# Side chains at the interface of a minibinder and a nucleotidyl transferase domain

The target, a polymerase nucleotidyl transferase domain-containing protein: MGIKLGLKEKRKEILEAELKRIKNQFPALDVQKVILFGSLATGKVGKSSDLDLIIIKRSDKKFLDRMDEFYEKLNPKVSLDIMVYTPEEFERMRQTNPFIKRVIREGKILYEAK

The starting minibinder, 83 residues long: MEVLPKPPGAKLAVKVSEELLEKVKERLKDYPVLDEDDKGVAIVLDDPNDDVPVLIFYKDGTIIALSESGAERLRKALEELLQ

Folding the sequences together gives this model.
Amino acid sequence: MGIKLGLKEKRKEILEAELKRIKNQFPALDVQKVILFGSLATGKVGKSSDLDLIIIKRSDKKFLDRMDEFYEKLNPKVSLDIMVYTPEEFERMRQTNPFIKRVIREGKILYEAK
Amino acid sequence: MEVLPKPPGAKLAVKVSEELLEKVKERLKDYPVLDEDDKGVAIVLDDPNDDVPVLIFYKDGTIIALSESGAERLRKALEELLQ
């Protein structure tokens, strides 16, 4: 009896392919760190799962403008959740915000500038 | 209320009147603010099974839910307020 590729396994393949595509863009975007979190990071991918990223980048833009910028630049082909923090904001949030603490605990570093 | 084409990453996007926006924000005011600027505010809901329990309220009346659970919570709040 063979194992058929189900909707969850197909979704995981789609998300991983998109992740490879956008990961190649990070060096040109001058980001400091990118953290993958959510279902792909934990391996609990469902049929409607998204890519979930925290991006750490020095920027003079405001929080929501940074998010809009990255949606435009990455031009995602799947559902992608992005939150963009400056290094200083991220350090503060990791100490004070329960959601960010969970992201750090469960997430995986995808990219870190040297 | 107008349901918008979903931007990448969104599970639900709607545009509502200024009055309805303020009512939804008041209903959800006790949830922690993730971040805020002059364009809008993002809050974090309390669902431990939700990967991204975030709602974003734009000042122009756009409301974005980043998760299915958040979308359902938003739909229910809107339905109750529109009765």

The target site included a strand carrying L80, D81, M83 and Y85, a helix running through F63, L64, M67, D68 and Y71, and a helical patch around F99. Target loops contributed D50, K62 and S79.

None of these binders was made or assayed; all structures and binding effects were computed. Each step was compared with the reference, the best design up to that point. Below, target residues are labelled as such, and all others belong to the binder.

## The second and third binder strands and the loops

Step 1 applied G9Q/D35L to a loop and the second strand. The starting binder could not be placed reliably on the target, so neither old residue had assignable contacts. My read of the prediction was probably no real difference in affinity. The placement stayed uncertain, suggesting that exchanging the acid at 35 for a hydrophobic group was not enough. The start remained the reference.

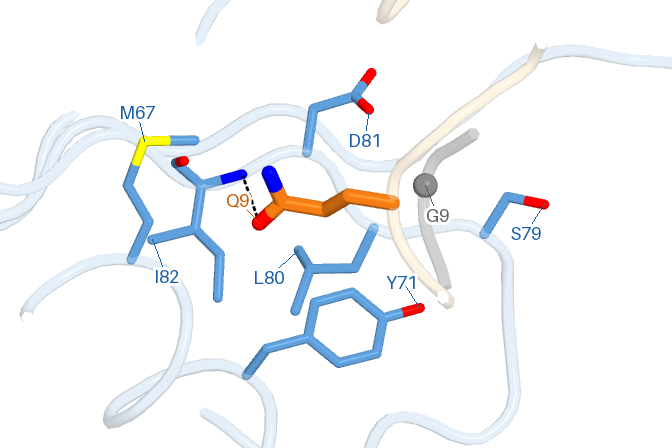
G9Q near target M67, Y71 and S79 to I82, with the old side chain gray, the new one orange and target residues blue. The close-ups each come from a single predicted structure, whose polar contacts are dashed; the text counts only contacts that most of the models share.

Step 2 made D35G alone, again with no old contacts to consult. Given D35G, the model expected greatly improved binding, and this became the reference. The binder now had a defined position, with G35 just grazing target F63. Glycine has no side chain, so the likely benefit was room for the strand to approach the target.

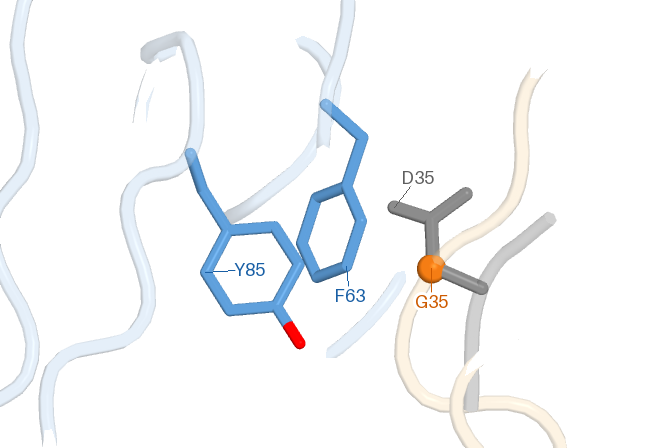
D35G with target F63 and Y85.

Step 3, V44L, lengthened a third-strand residue that rested against target F99. For this binder, predicted association was disfavored relative to the reference. Leucine still met target F99, so the contacts did not explain the loss. Valine's compact shape and preference for strands may have mattered.

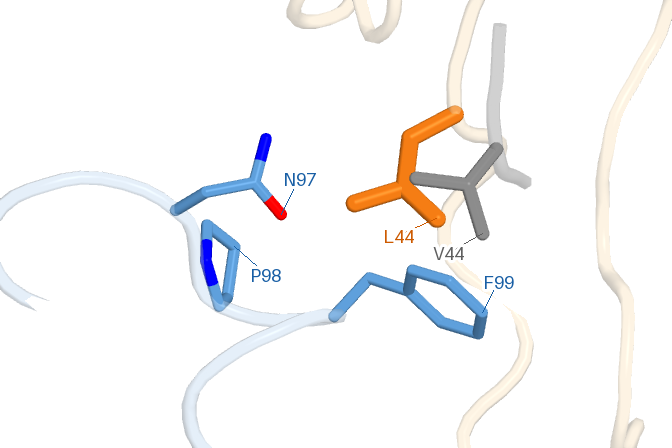
V44L with target N97, P98 and F99.

Step 4 was D37K/I56G. D37 lay against target K62 and L64 and hydrogen-bonded to the backbone of target F63 and L64, while I56, in the fourth strand, brushed target L64 and M67. The prediction read as a probable large loss in affinity. No reliable placement remained. Aspartate suits the exposed backbone NH groups at the start of a helix, whereas lysine cannot accept their hydrogen bonds. Glycine at 56 could also have loosened the sheet, so the blame could not be divided.

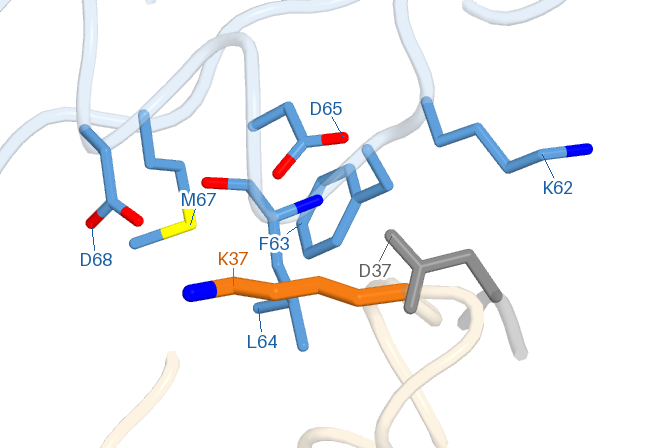
D37K, laid onto the earlier design's pose, with target K62, F63, L64 and D65.

Step 5, D38W, replaced a loop residue that leaned on target K62. The model expected essentially unaltered binding, and the reference stayed. Tryptophan only skimmed target K62 and D65, while salt bridges appeared from K39 to target D68 and from D51 to target R102. These may have offset the looser local contact.

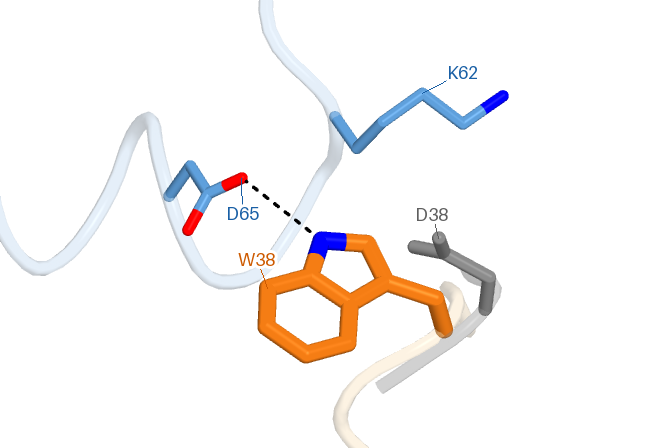
D38W with target K62 and D65.

Step 6, G9Y/G35W, put aromatic rings in place of two glycines. G9 had lightly touched target Y71, L80 and D81, and G35 had grazed target F63. Computed association was strongly disfavored relative to the reference. Y9 lay against target L64, M67, D68 and Y71, hydrogen-bonding to that aspartate, and W35 met target F63. However, L34 lost its backbone hydrogen bond to target Y85, and D37 lost its contact with target K62 and its bond to target F63. One or both rings probably pushed the second strand out of place.

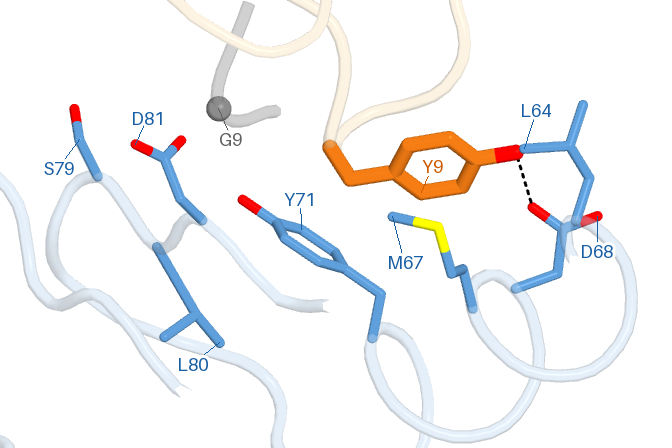
G9Y with target L64, M67, D68 and Y71.

## Acidic binder residues near target S49 and K62

Step 7, D51E, extended a loop residue that touched target G38, hydrogen-bonded to the backbone of target S39 and sat near the acidic target D52. I read the prediction as probably no real change in affinity, and the reference held. Glutamate instead touched and hydrogen-bonded to target S49, close to target D50. It apparently traded one bond and one repulsion for similar ones.

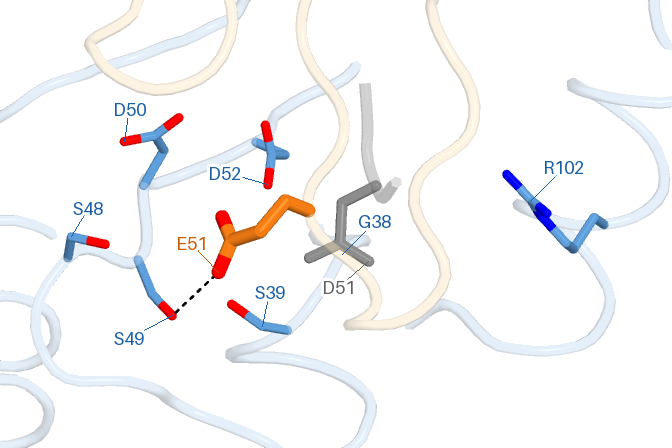
D51E with target G38, S39, S49, D50 and D52.

Step 8, D37M/D38Y, replaced both aspartates touching target K62, including the one bonded to the backbone of target F63 and L64. Given this pair, the model expected greatly diminished binding. The binder could no longer be positioned with confidence. Since position 38 had tolerated tryptophan, suspicion fell on losing the D37 carboxylate, although no variant changed that residue alone.

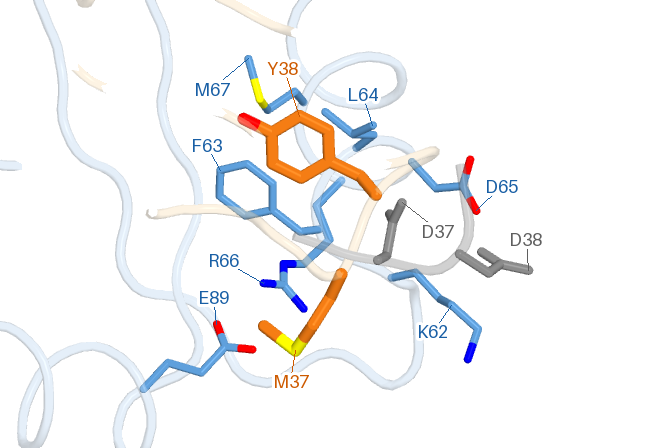
D37M/D38Y, laid onto the earlier design's pose, with target K62, F63, L64 and D65.

## Around target Y71 and D81

Step 9, L66Y, changed a loop leucine that scarcely reached target D81. Predicted association was favored over the reference, and the substitution was carried forward. Tyrosine settled against target Y71, and contact between the two aromatic rings plausibly supplied the gain.

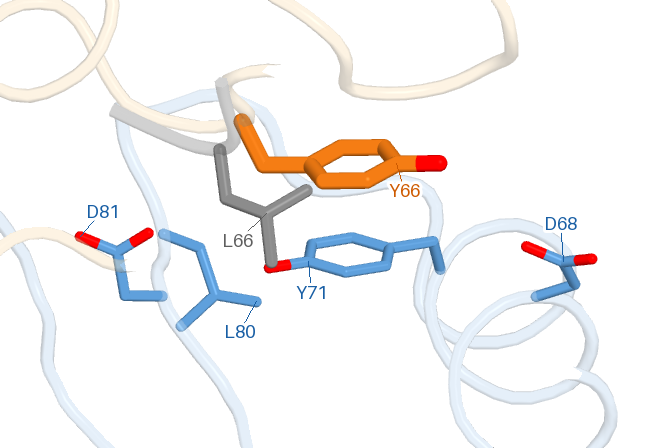
L66Y, with the old binder laid onto the new pose, beside target D68, Y71, L80 and D81.

Step 10, Y66T, exchanged that ring against target Y71 for a small polar side chain. My read of the model was a probable loss in affinity. Threonine hydrogen-bonded to target D81, but V54 lost its backbone bond to the same residue, and D46 left target F99. The new bond, even with D51 moving away from the like charge of target D50, apparently did not repay these losses.

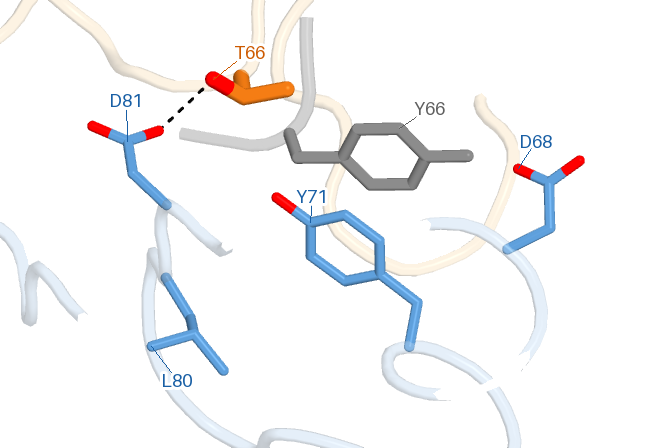
Y66T with target Y71 and D81.

Step 11 was V54I/S67T. In the fourth strand, V54 touched target D81 and made a backbone hydrogen bond to it. The loop residue S67 hydrogen-bonded to target D50 and D81 and touched target D50 and S79. The model expected improved binding, and both substitutions entered the reference. I54 kept valine's contacts, while T67 gave up serine's hydrogen bonds and nestled against target D50, S79, L80 and D81. Elsewhere, P8 reached target E72 and V52 left target F37. Fuller packing along the target strand was the likely reason, though neither substitution could be credited alone.

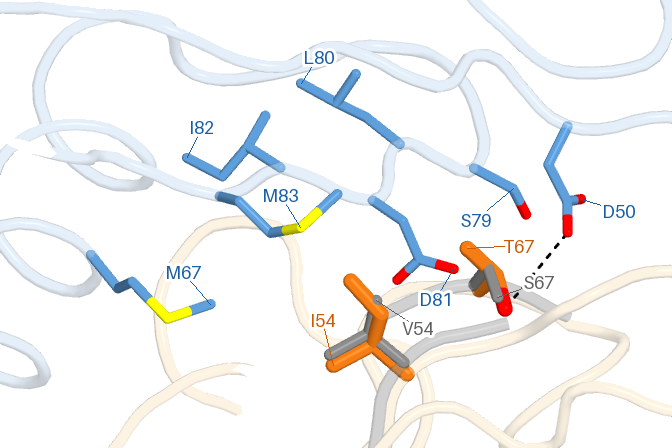
V54I/S67T with target D50 and S79 to M83.

## The target F99 patch and the binder loops

Step 12, V44L/Y66L, placed leucines at the positions contacting target F99 and Y71, respectively. Modelled association was strongly disfavored relative to the reference. Both leucines kept those partners, but P32 and D46 lost target F99, and P8 lost target E72. New contacts ran from binder D50 to target S39 and T42, and from V52 to target F37, suggesting a shifted fit. Leucine had already ranked lower at each position separately, so both probably contributed.

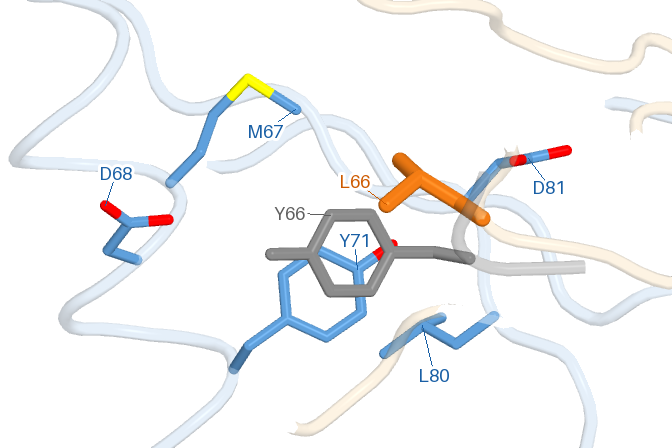
Y66L with target M67, D68 and Y71.

Step 13, L34V, shortened a second-strand residue that lay against target M83 and F99 and made a backbone hydrogen bond to target Y85. The prediction suggested no real difference in affinity, so L34 stayed. Valine preserved all these interactions, which probably explained the tolerance. Meanwhile, I54 gained target M83, K11 lost target S79 and I56 lost target M67.

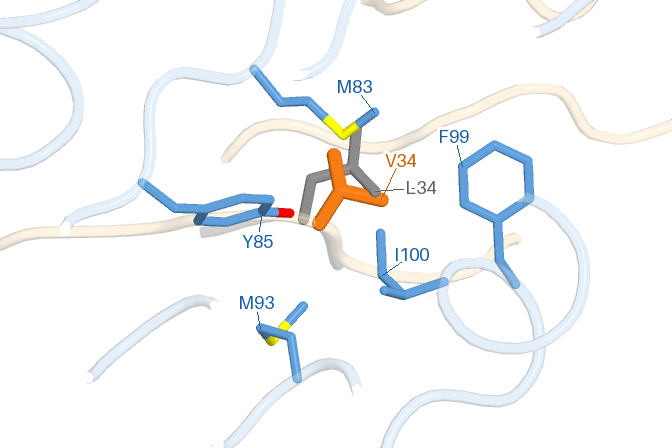
L34V with target M83, Y85 and F99.

Step 14, K11L/Y66A, changed a first-strand lysine resting on target S79 and the tyrosine against target Y71. Given these substitutions, the model expected diminished binding. Leucine only brushed target S79, and alanine still touched target Y71. A methyl group offers far less surface than a ring, but either substitution could have caused the decline.

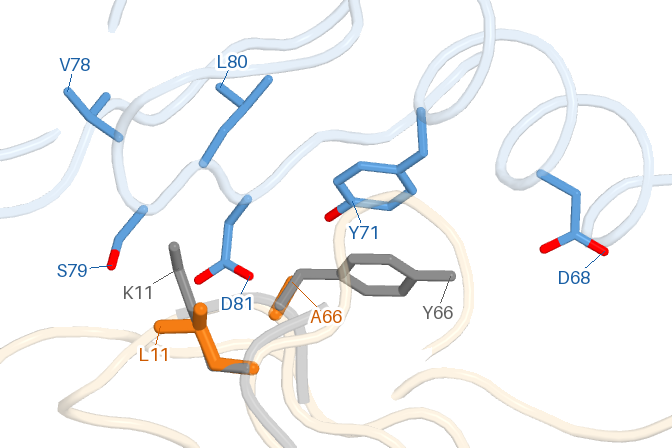
K11L/Y66A with target Y71, V78 and S79.

Step 15, D38E, lengthened an acid that, in this reference, touched target K62 and formed a salt bridge with it. Predicted association was on par with the reference, which was retained. Glutamate made only glancing contact with target K62, suggesting that the salt bridge contributed little.

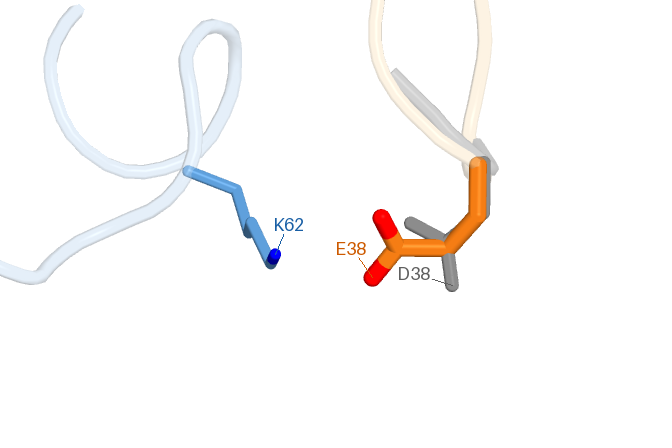
D38E with target K62.

Step 16, D38E/T67H, changed the same partner of target K62 along with the threonine against target D50, S79, L80 and D81. I read the prediction as a probable loss in affinity. E38 again grazed target K62. Histidine hydrogen-bonded to target D50 and touched target D81, but lost target S79 and L80. Because D38E alone had been neutral, the likely cause was histidine's poorer fit along the strand.

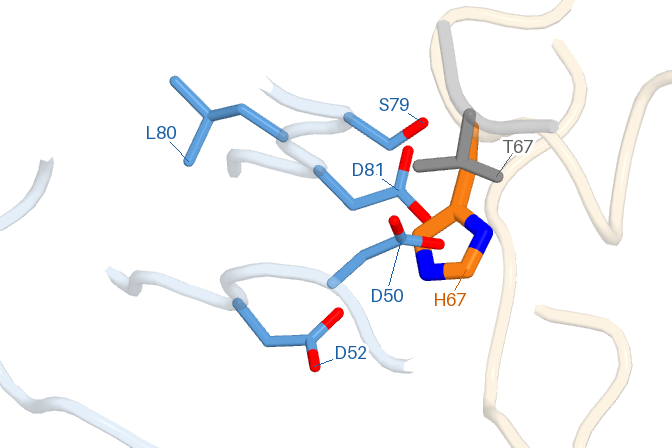
T67H with target D50, S79, L80 and D81.

## The whole interface

The best design came from step 11, carried D35G/V54I/L66Y/S67T, and was predicted to bind far better than the start.

Its sequence: MEVLPKPPGAKLAVKVSEELLEKVKERLKDYPVLGEDDKGVAIVLDDPNDDVPILIFYKDGTIIAYTESGAERLRKALEELLQ

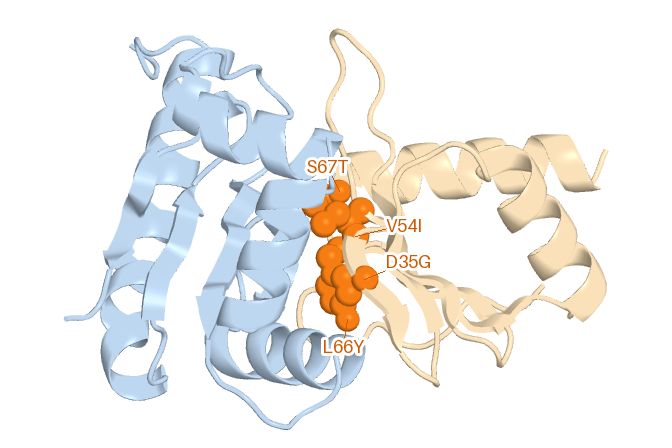
The final complex, with the target pale blue, the binder pale orange and side chains that differ from the start as orange spheres.

The predictions favored glycine at 35 beside target F63, aspartate at 37 against the backbone of target F63 and L64, valine at 44 on target F99, and tyrosine at 66 on target Y71. Along the target strand, they favored the beta-branched pair I54 and T67, with backbone hydrogen bonds from 54 to target D81 and from 34 to target Y85. Either leucine or valine served at 34, and positions 38 and 51 tolerated the single substitutions tried.

They disfavored leucine at 44, smaller nonaromatic residues at 66 and histidine at 67, as well as the paired changes that removed D37 or put large rings at 9 and 35. New side-chain hydrogen bonds did not rescue variants that gave up backbone bonds or close packing.